The binder covers a surface of a Pseudomonas bacterial Ig domain-containing protein that is built largely from loops, together with a short helical stretch near the N-terminus. Prolines, leucines and valines give it a nonpolar character, interspersed with polar and acidic side chains. The binder is a nanobody, numbered sequentially along its chain rather than by an antibody scheme. Every structure and outcome described here is computed, not measured.

Target sequence: MTKENEPTQALPPQIQAPAANTTVPSPVTISGLVPLEGATVTVEDSTGKLGVAVAIGHNWSLTVVMTPGAHHISAYVSFPVVSGSTERKFVVK

Starting nanobody: QVQLQESGGGLVQPGGSLRLSCAASGDFSSIFIVGWYRQAPGHQRELVAVKASDGRTGYTESVKGRFTISRDNARKMVYLQMNSLKPEDTAVYYCNAVNYYLSGGSVRFYDYWGQGTQVTVSS

Co-folded model of the target and the binder:
Amino acid sequence: MTKENEPTQALPPQIQAPAANTTVPSPVTISGLVPLEGATVTVEDSTGKLGVAVAIGHNWSLTVVMTPGAHHISAYVSFPVVSGSTERKFVVK
Amino acid sequence: QVQLQESGGGLVQPGGSLRLSCAASGDFSSIFIVGWYRQAPGHQRELVAVKASDGRTGYTESVKGRFTISRDNARKMVYLQMNSLKPEDTAVYYCNAVNYYLSGGSVRFYDYWGQGTQVTVSS
Repeated sequence: MTKENEPTQALPPQIQAPAANTTVPSPVTISGLVPLEGATVTVEDSTGKLGVAVAIGHNWSLTVVMTPGAHHISAYVSFPVVSGSTERKFVVK
Repeated sequence: QVQLQESGGGLVQPGGSLRLSCAASGDFSSIFIVGWYRQAPGHQRELVAVKASDGRTGYTESVKGRFTISRDNARKMVYLQMNSLKPEDTAVYYCNAVNYYLSGGSVRFYDYWGQGTQVTVSS
């Protein structure tokens, strides 16, 4: 079988919320999509792991208490295969 | 459109082996990810094994080293070789195929599922 014309990024999560560079209240809902039902998404920032979400269908969601200020998070699939990261910047009020 | 049909399930003693097959019909070449899931009575369906379009594979921890997923695009087949079977592997096994499309710059995923094949590991 050929895989020509398909994306080579097999498993990285998409981040849908918070929208990039917006201001949101705490607790923050961080959410998005993954290619695999039941995949585990790990969300981190400079302080370390913020949490882990198991996808329901293709959707994942994590609610985190975060301090006011600018935040730069990364999300990656940690199960079943470790993916590359997707990043998001936003502000917490 | 893709349709999936599993076969190869059955009753096997602990320590035995089975090879599950999943036959695809339709446009299998466009399928982005293939996988196997399983569901035991009273439990949610859980991911067992996946094979991504870039060839990378992943397995749930309880089956690592015992199960191997493979894909034969010429025959439109997905396989799950299951060795050293244990009673906790007892479940209905489902073949899964994932595709995607672009909508307004976003990737959207959708699945195809087989009807399942029963695997029972019992002495």

In the starting model, the nanobody's CDR1 and CDR3 meet around the target's P35, while CDR2 and the framework cover the target's L36, E37, F79 and P80.

## V107P

Should V107P be adopted, the target is predicted to be held about equally tightly. In CDR3, proline keeps the valine's backbone hydrogen bond and side-chain contact with the target's Q14, and also reaches its P7. The added contact brings no evident benefit, and valine stays.

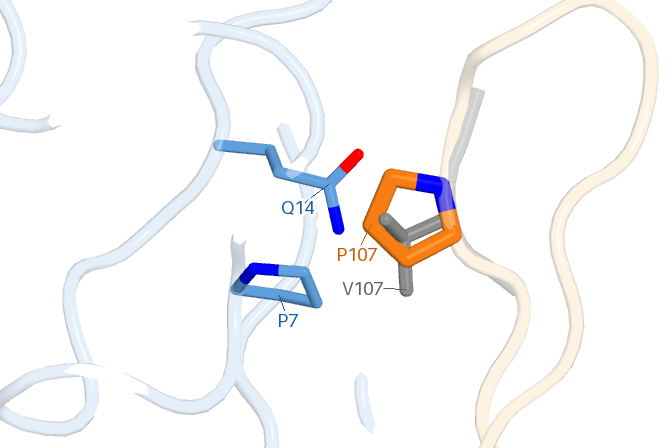
V107P beside the target's P7 and Q14, with the old side chain gray, the new one orange and target residues blue. Here and below, any dashes link polar atoms that lie close in one sampled model; some don't hold up in repeat predictions, and the text doesn't count them.

## I33P/S53D/F109I

Taken as a whole, the I33P/S53D/F109I mutant may well bind more tightly than the starting design, according to the prediction. The nanobody settles differently: in CDR1, P33 keeps the target's L36 but loses P35, and in CDR3, I109 keeps only H58 of the patch that phenylalanine covered. D53 in CDR2, like the serine, only grazes the target. The nanobody's Y100 gains the target's L11, P35 and a hydrogen bond to the P12 backbone, which may offset these losses. All three changes are carried forward, though none can be credited individually.

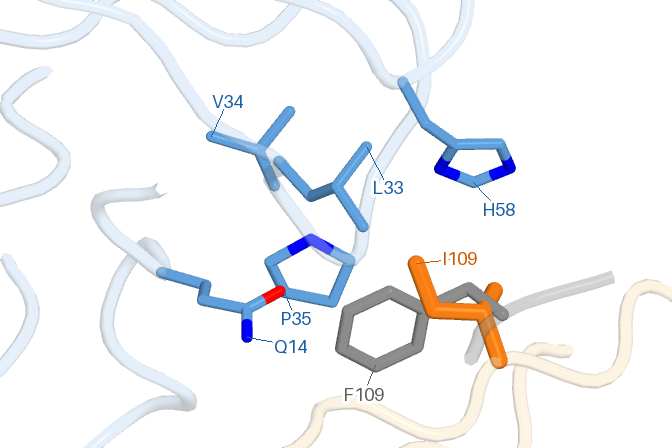
F109I with the target's Q14, L33, V34, P35 and H58.

## I109E

One would expect the I109E mutant, compared with the best design so far, to bind far more weakly. Isoleucine rests against the target's H58, whereas glutamate yields no reliable model of the complex. A charge is probably costly beside the target's nonpolar V34, P35 and L36.

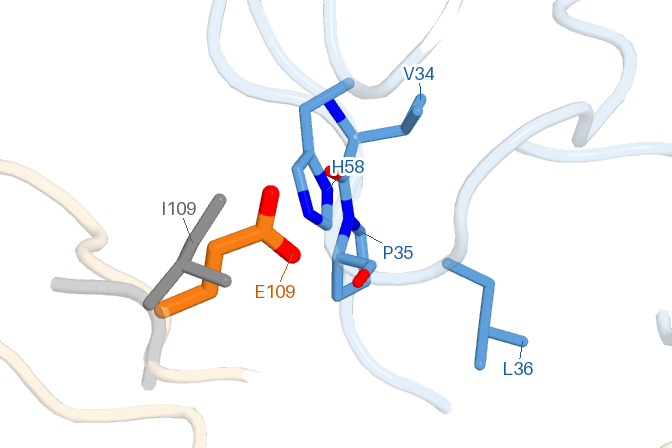
I109E laid onto the earlier design's pose, with the target's V34, P35, L36 and H58.

## A52L

Should A52L be adopted, the predicted grip on the target becomes tighter. In CDR2, alanine scarcely reaches the target's V81, whereas leucine lies against both V81 and Q9, presumably filling space left open. The nanobody's I31 also gains the target's P7, although Y100 loses its hydrogen bond. The leucine is carried forward.

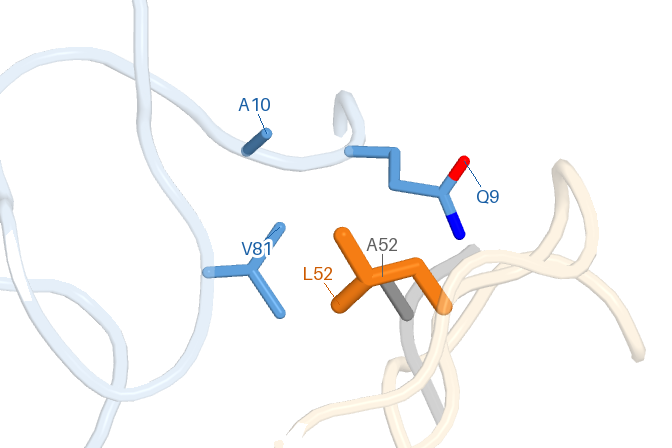
A52L with the target's Q9, A10 and V81, the old binder laid onto the new pose.

## G55A/Y100N

The G55A/Y100N mutant may well bind less tightly than the best design so far, the model suggests. Position 55 in CDR2 makes no lasting contact in either form. N100 keeps the target's P35 and forms backbone-directed hydrogen bonds to T8 and A10, but gives up the tyrosine's contact with L11. The nanobody's R56 also loses its bond to the target's V82. The new bonds may not repay the loss of a ring, though the alanine could also be responsible.

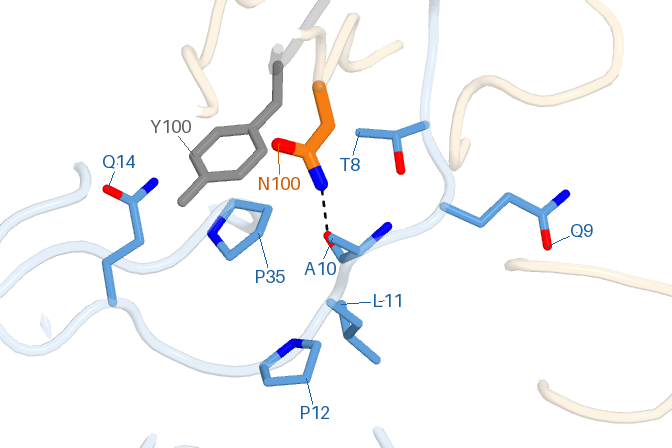
Y100N with the target's T8 to P12, Q14 and P35.

## Y100W

One would expect the Y100W mutant to bind just about as tightly as the best design so far. Tryptophan covers the target's L11 and P35, as tyrosine does, and adds P12. This CDR3 site appears to accept a larger ring without rewarding it, so tyrosine remains.

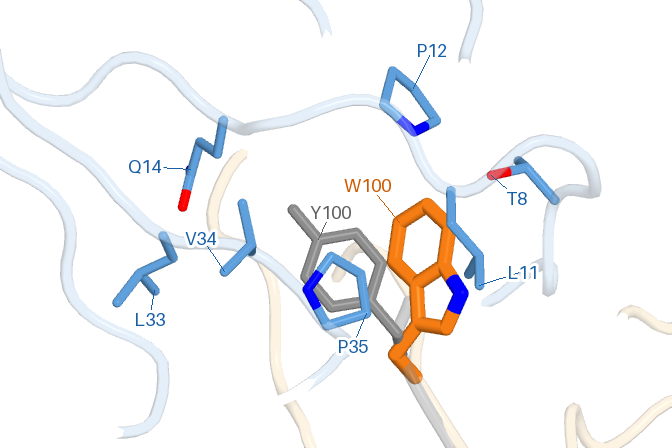
Y100W with the target's T8, L11, P12, Q14 and L33 to P35.

## V50A

With V50A, the target is predicted to be held about equally tightly. The smaller CDR2 side chain retains the target's P80 but no longer reaches L36, suggesting that this particular contact is dispensable. The change is not kept.

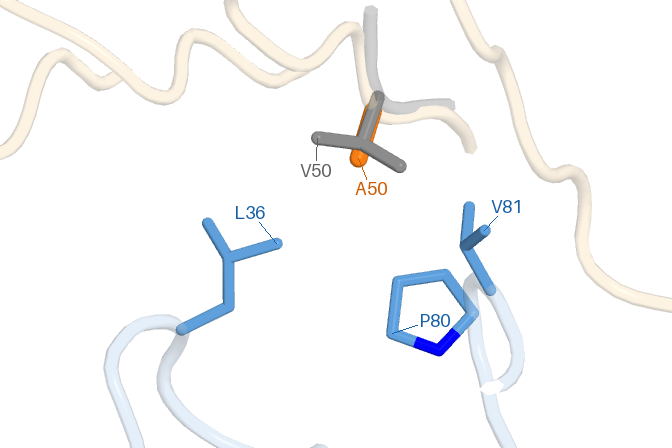
V50A with the target's L36, P80 and V81.

## V50F/L52T/V98M

Taken together, V50F/L52T/V98M may well make binding far weaker, since no credible complex is predicted. Phenylalanine and methionine add bulk where the valines lie near the target's L36, while threonine shortens the side chain that reaches its Q9 and V81. Crowding and lost nonpolar contact are both plausible causes.

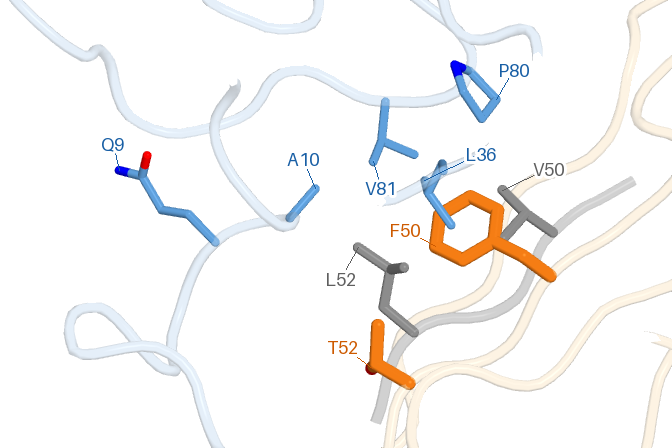
V50F and L52T with the target's Q9, A10, L36, P80 and V81.

## Y100R

One would expect the Y100R mutant to bind far more weakly than the best design so far, and its placement on the target is uncertain. A flexible, charged side chain is probably a poor substitute for a ring against the target's nonpolar L11 and P35.

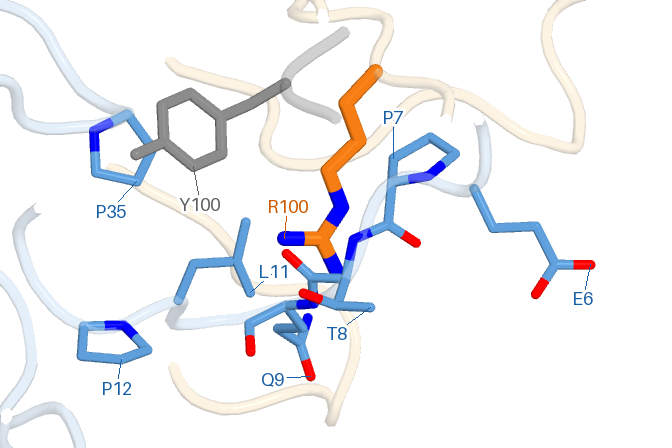
Y100R laid onto the earlier design's pose, with the target's E6 to Q9, L11, P12 and P35.

## N99H

Should N99H be adopted, predicted binding stays about the same. The CDR3 asparagine only brushes the target's P7 and histidine makes no persistent contact, so little seems to be at stake. Asparagine is retained.

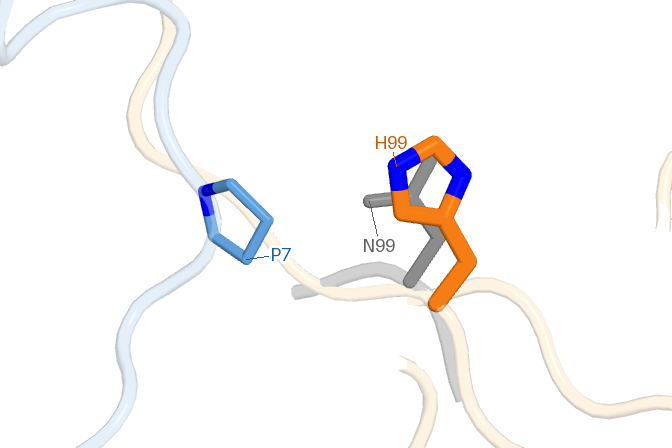
N99H with the target's P7.

## I109A/D111H

The I109A/D111H mutant may well bind far less tightly than the best design so far, by the prediction. The nanobody moves, and both CDR3 positions leave the target's H58, to which D111 was hydrogen-bonded. A109 meets the target's P35, while H111 bonds to the P35 backbone and touches L36 and E37. Removing the aspartate's like-charge approach to E37 does not rescue the design, perhaps because H58 and contacts elsewhere are lost.

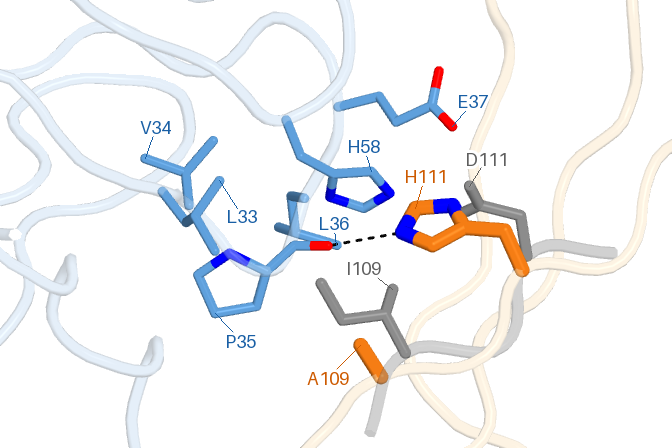
D111H and I109A with the target's L33 to E37 and H58.

## P33I/I109F

One would expect the P33I/I109F mutant to bind more tightly than the best design so far. With both starting residues restored, the nanobody repositions: I33 covers the target's P35 and L36, and F109 spreads across A10, V34 and P35 as well as H58. The nanobody's F32 regains the target's A10 and P35, and L52 gains L11, while Y100 moves to E6, P7 and A10. Fuller burial of P35 and its neighbors is a likely explanation. Both changes are carried forward, showing that an earlier successful combination can contain substitutions worth undoing.

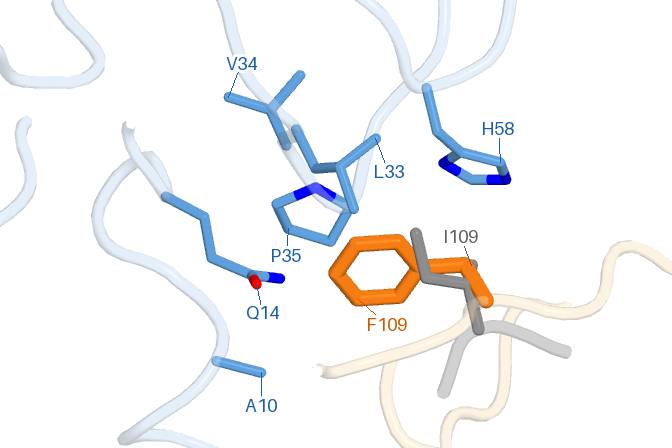
I109F with the target's A10, Q14, L33 to P35 and H58.

## Y100F/F109L

Should Y100F/F109L be adopted, the target is predicted to be held far more weakly. Without the hydroxyl, position 100 loses its hydrogen bond to the target's E6 backbone, and it trades P7 for P35. L109 keeps the target's P35 and H58 but not A10 or V34. Either seemingly conservative change could account for the decline.

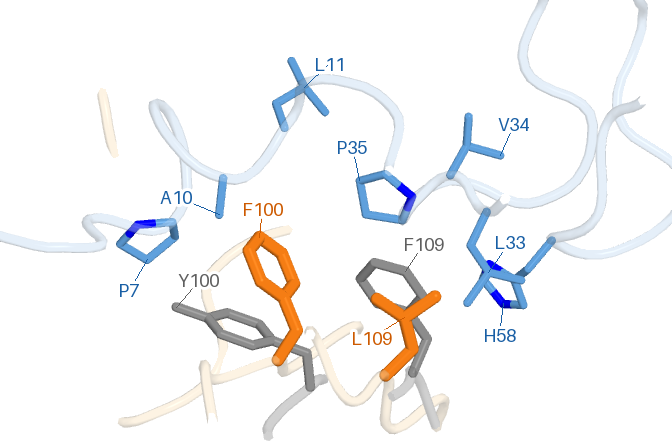
F109L and Y100F with the target's P7, A10, L11, L33 to P35 and H58.

## L52R/D53N/V107L

As modelled, the L52R/D53N/V107L mutant may well bind less tightly than the best design so far. R52 only skims the target's V81 and V82, where leucine sat against L11 and V81, and N53 loses the aspartate's contact with P7. L107 reaches the target's L11 but surrenders Q14 and its backbone hydrogen bond. Each change gives something up, so the cause cannot be assigned.

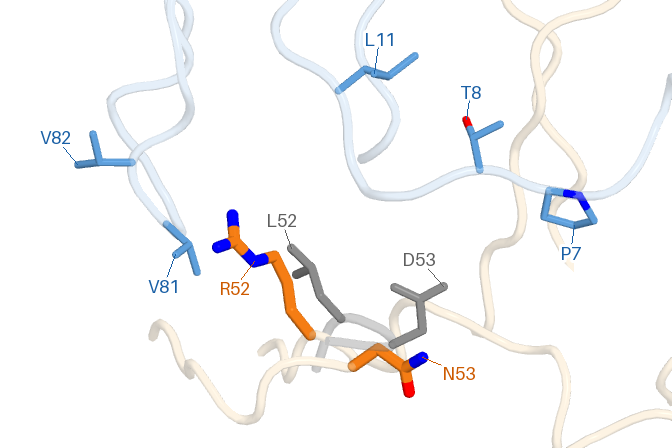
L52R and D53N with the target's P7, T8, L11, V81 and V82.

## R56F/S106G/Y110V

One would expect the R56F/S106G/Y110V mutant to bind far more weakly. All three positions, in CDR2 and CDR3, touch the target lightly at most, before and after, so their own contacts do not explain the result. The effect may be indirect, since the nanobody's F32 and Y100 lose the target's A10, and L52 loses V81.

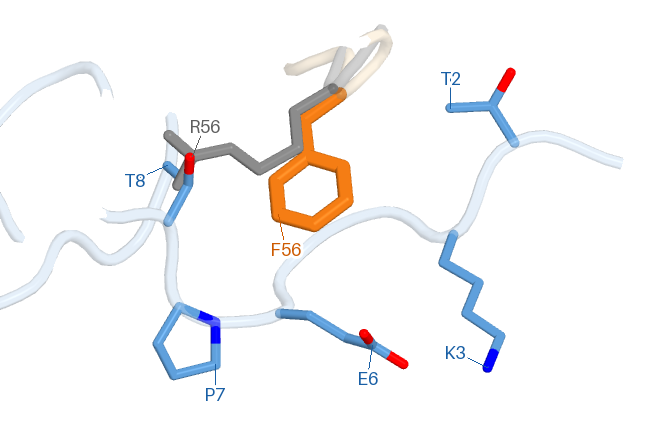
R56F with the target's T2, K3 and E6 to T8, the old binder laid onto the new pose.

## F32K/F109R/D111S

With F32K/F109R/D111S, the target is predicted to be held far more weakly, and no dependable binding arrangement emerges. Charged side chains replace the rings that cover the target's A10 and P35, and the aspartate that bonds to H58 is removed. Such a nonpolar patch probably cannot compensate lysine and arginine for the water they would lose.

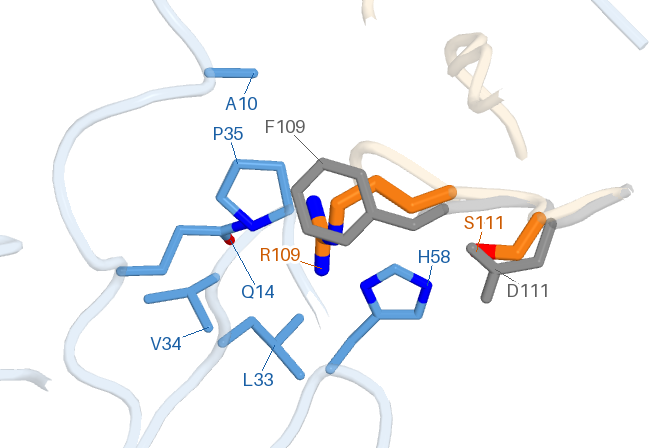
F109R and D111S laid onto the earlier design's pose, with the target's A10, Q14, L33 to P35 and H58.

## L52W/D53N

Taken together, L52W/D53N may well leave binding far weaker than in the best design so far, the model indicates. Tryptophan keeps the target's V81 and exchanges L11 for A10 and L36, while N53 again loses P7. The nanobody's F32, Y100 and F109 all lose the target's A10, suggesting that the bulky ring displaces them, although the asparagine may contribute.

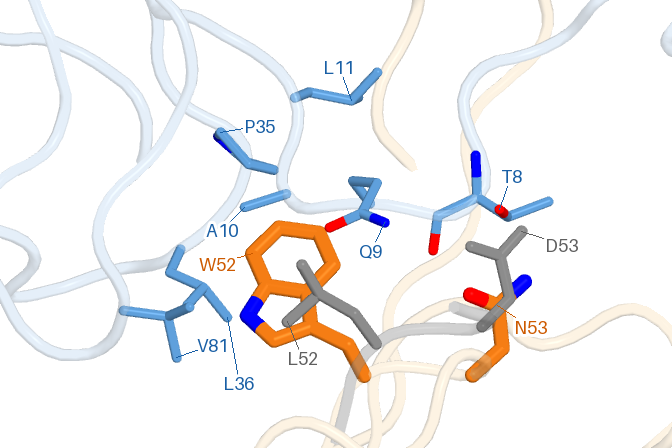
L52W and D53N with the target's T8 to L11, P35, L36 and V81.

## L52A/Y101D/Y110D

One would expect the L52A/Y101D/Y110D mutant to bind far more weakly. Alanine loses the target's V81 and hardly reaches L11, and neither CDR3 aspartate keeps the tyrosines' contact with M1, which was faint for Y110. The nanobody's V107 also loses its bond to the target's Q14. The smaller side chain at 52 and the added negative charge, facing a target with several glutamates, may both contribute.

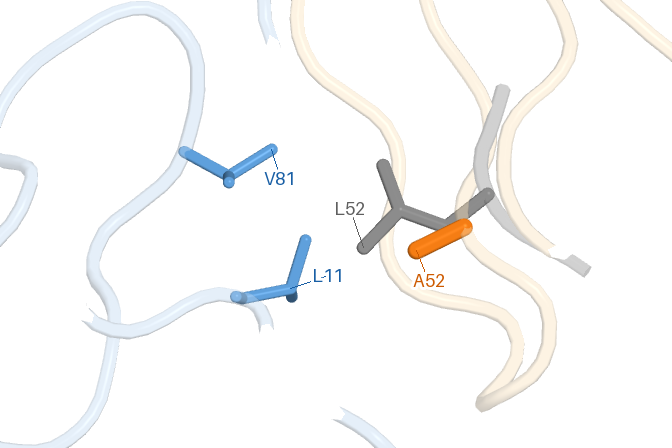
L52A with the target's L11 and V81.

## What the target asks of a binder

The best design overall is the one produced by P33I/I109F. It differs from the start only by A52L/S53D, yet is predicted to bind far more tightly, with a confidently modelled interface.

Final nanobody: QVQLQESGGGLVQPGGSLRLSCAASGDFSSIFIVGWYRQAPGHQRELVAVKLDDGRTGYTESVKGRFTISRDNARKMVYLQMNSLKPEDTAVYYCNAVNYYLSGGSVRFYDYWGQGTQVTVSS

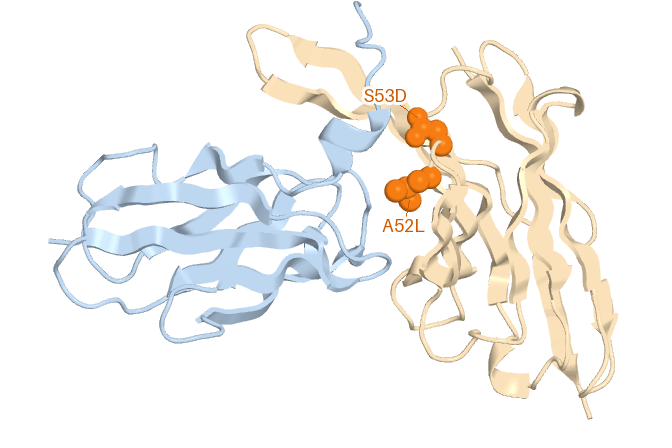
The final complex, with the target pale blue, the binder pale orange and side chains that differ from the start as orange spheres.

The predictions favor nonpolar cover over the target's A10, L11, P35 and L36, supplied by the nanobody's F32, I33 and F109. They favor a medium-sized hydrophobic residue at 52, where leucine bridges the target's L11 and V81 and is the only change to improve the design by itself. At 100 they favor tyrosine, with tryptophan comparable in an earlier design. D53, beside the target's P7, is worth keeping, though its effect is never isolated.

Around this core, the favored design keeps hydrogen bonds from D111 to the target's H58 and from the V107 backbone to its Q14. The framework's Y37 and R45 engage the target's E37, and L47 and T60 its P80 and F79, but these positions are untested. Some variation is tolerated at 50, 99 and 107.

The clearest things to avoid are arginine at 100 and glutamate at 109. Less certainly, because they appear only in combinations, the predictions disfavor charge at 32, extra bulk at 50, anything much larger, smaller or more polar than leucine at 52, and loss of the aspartate at 111.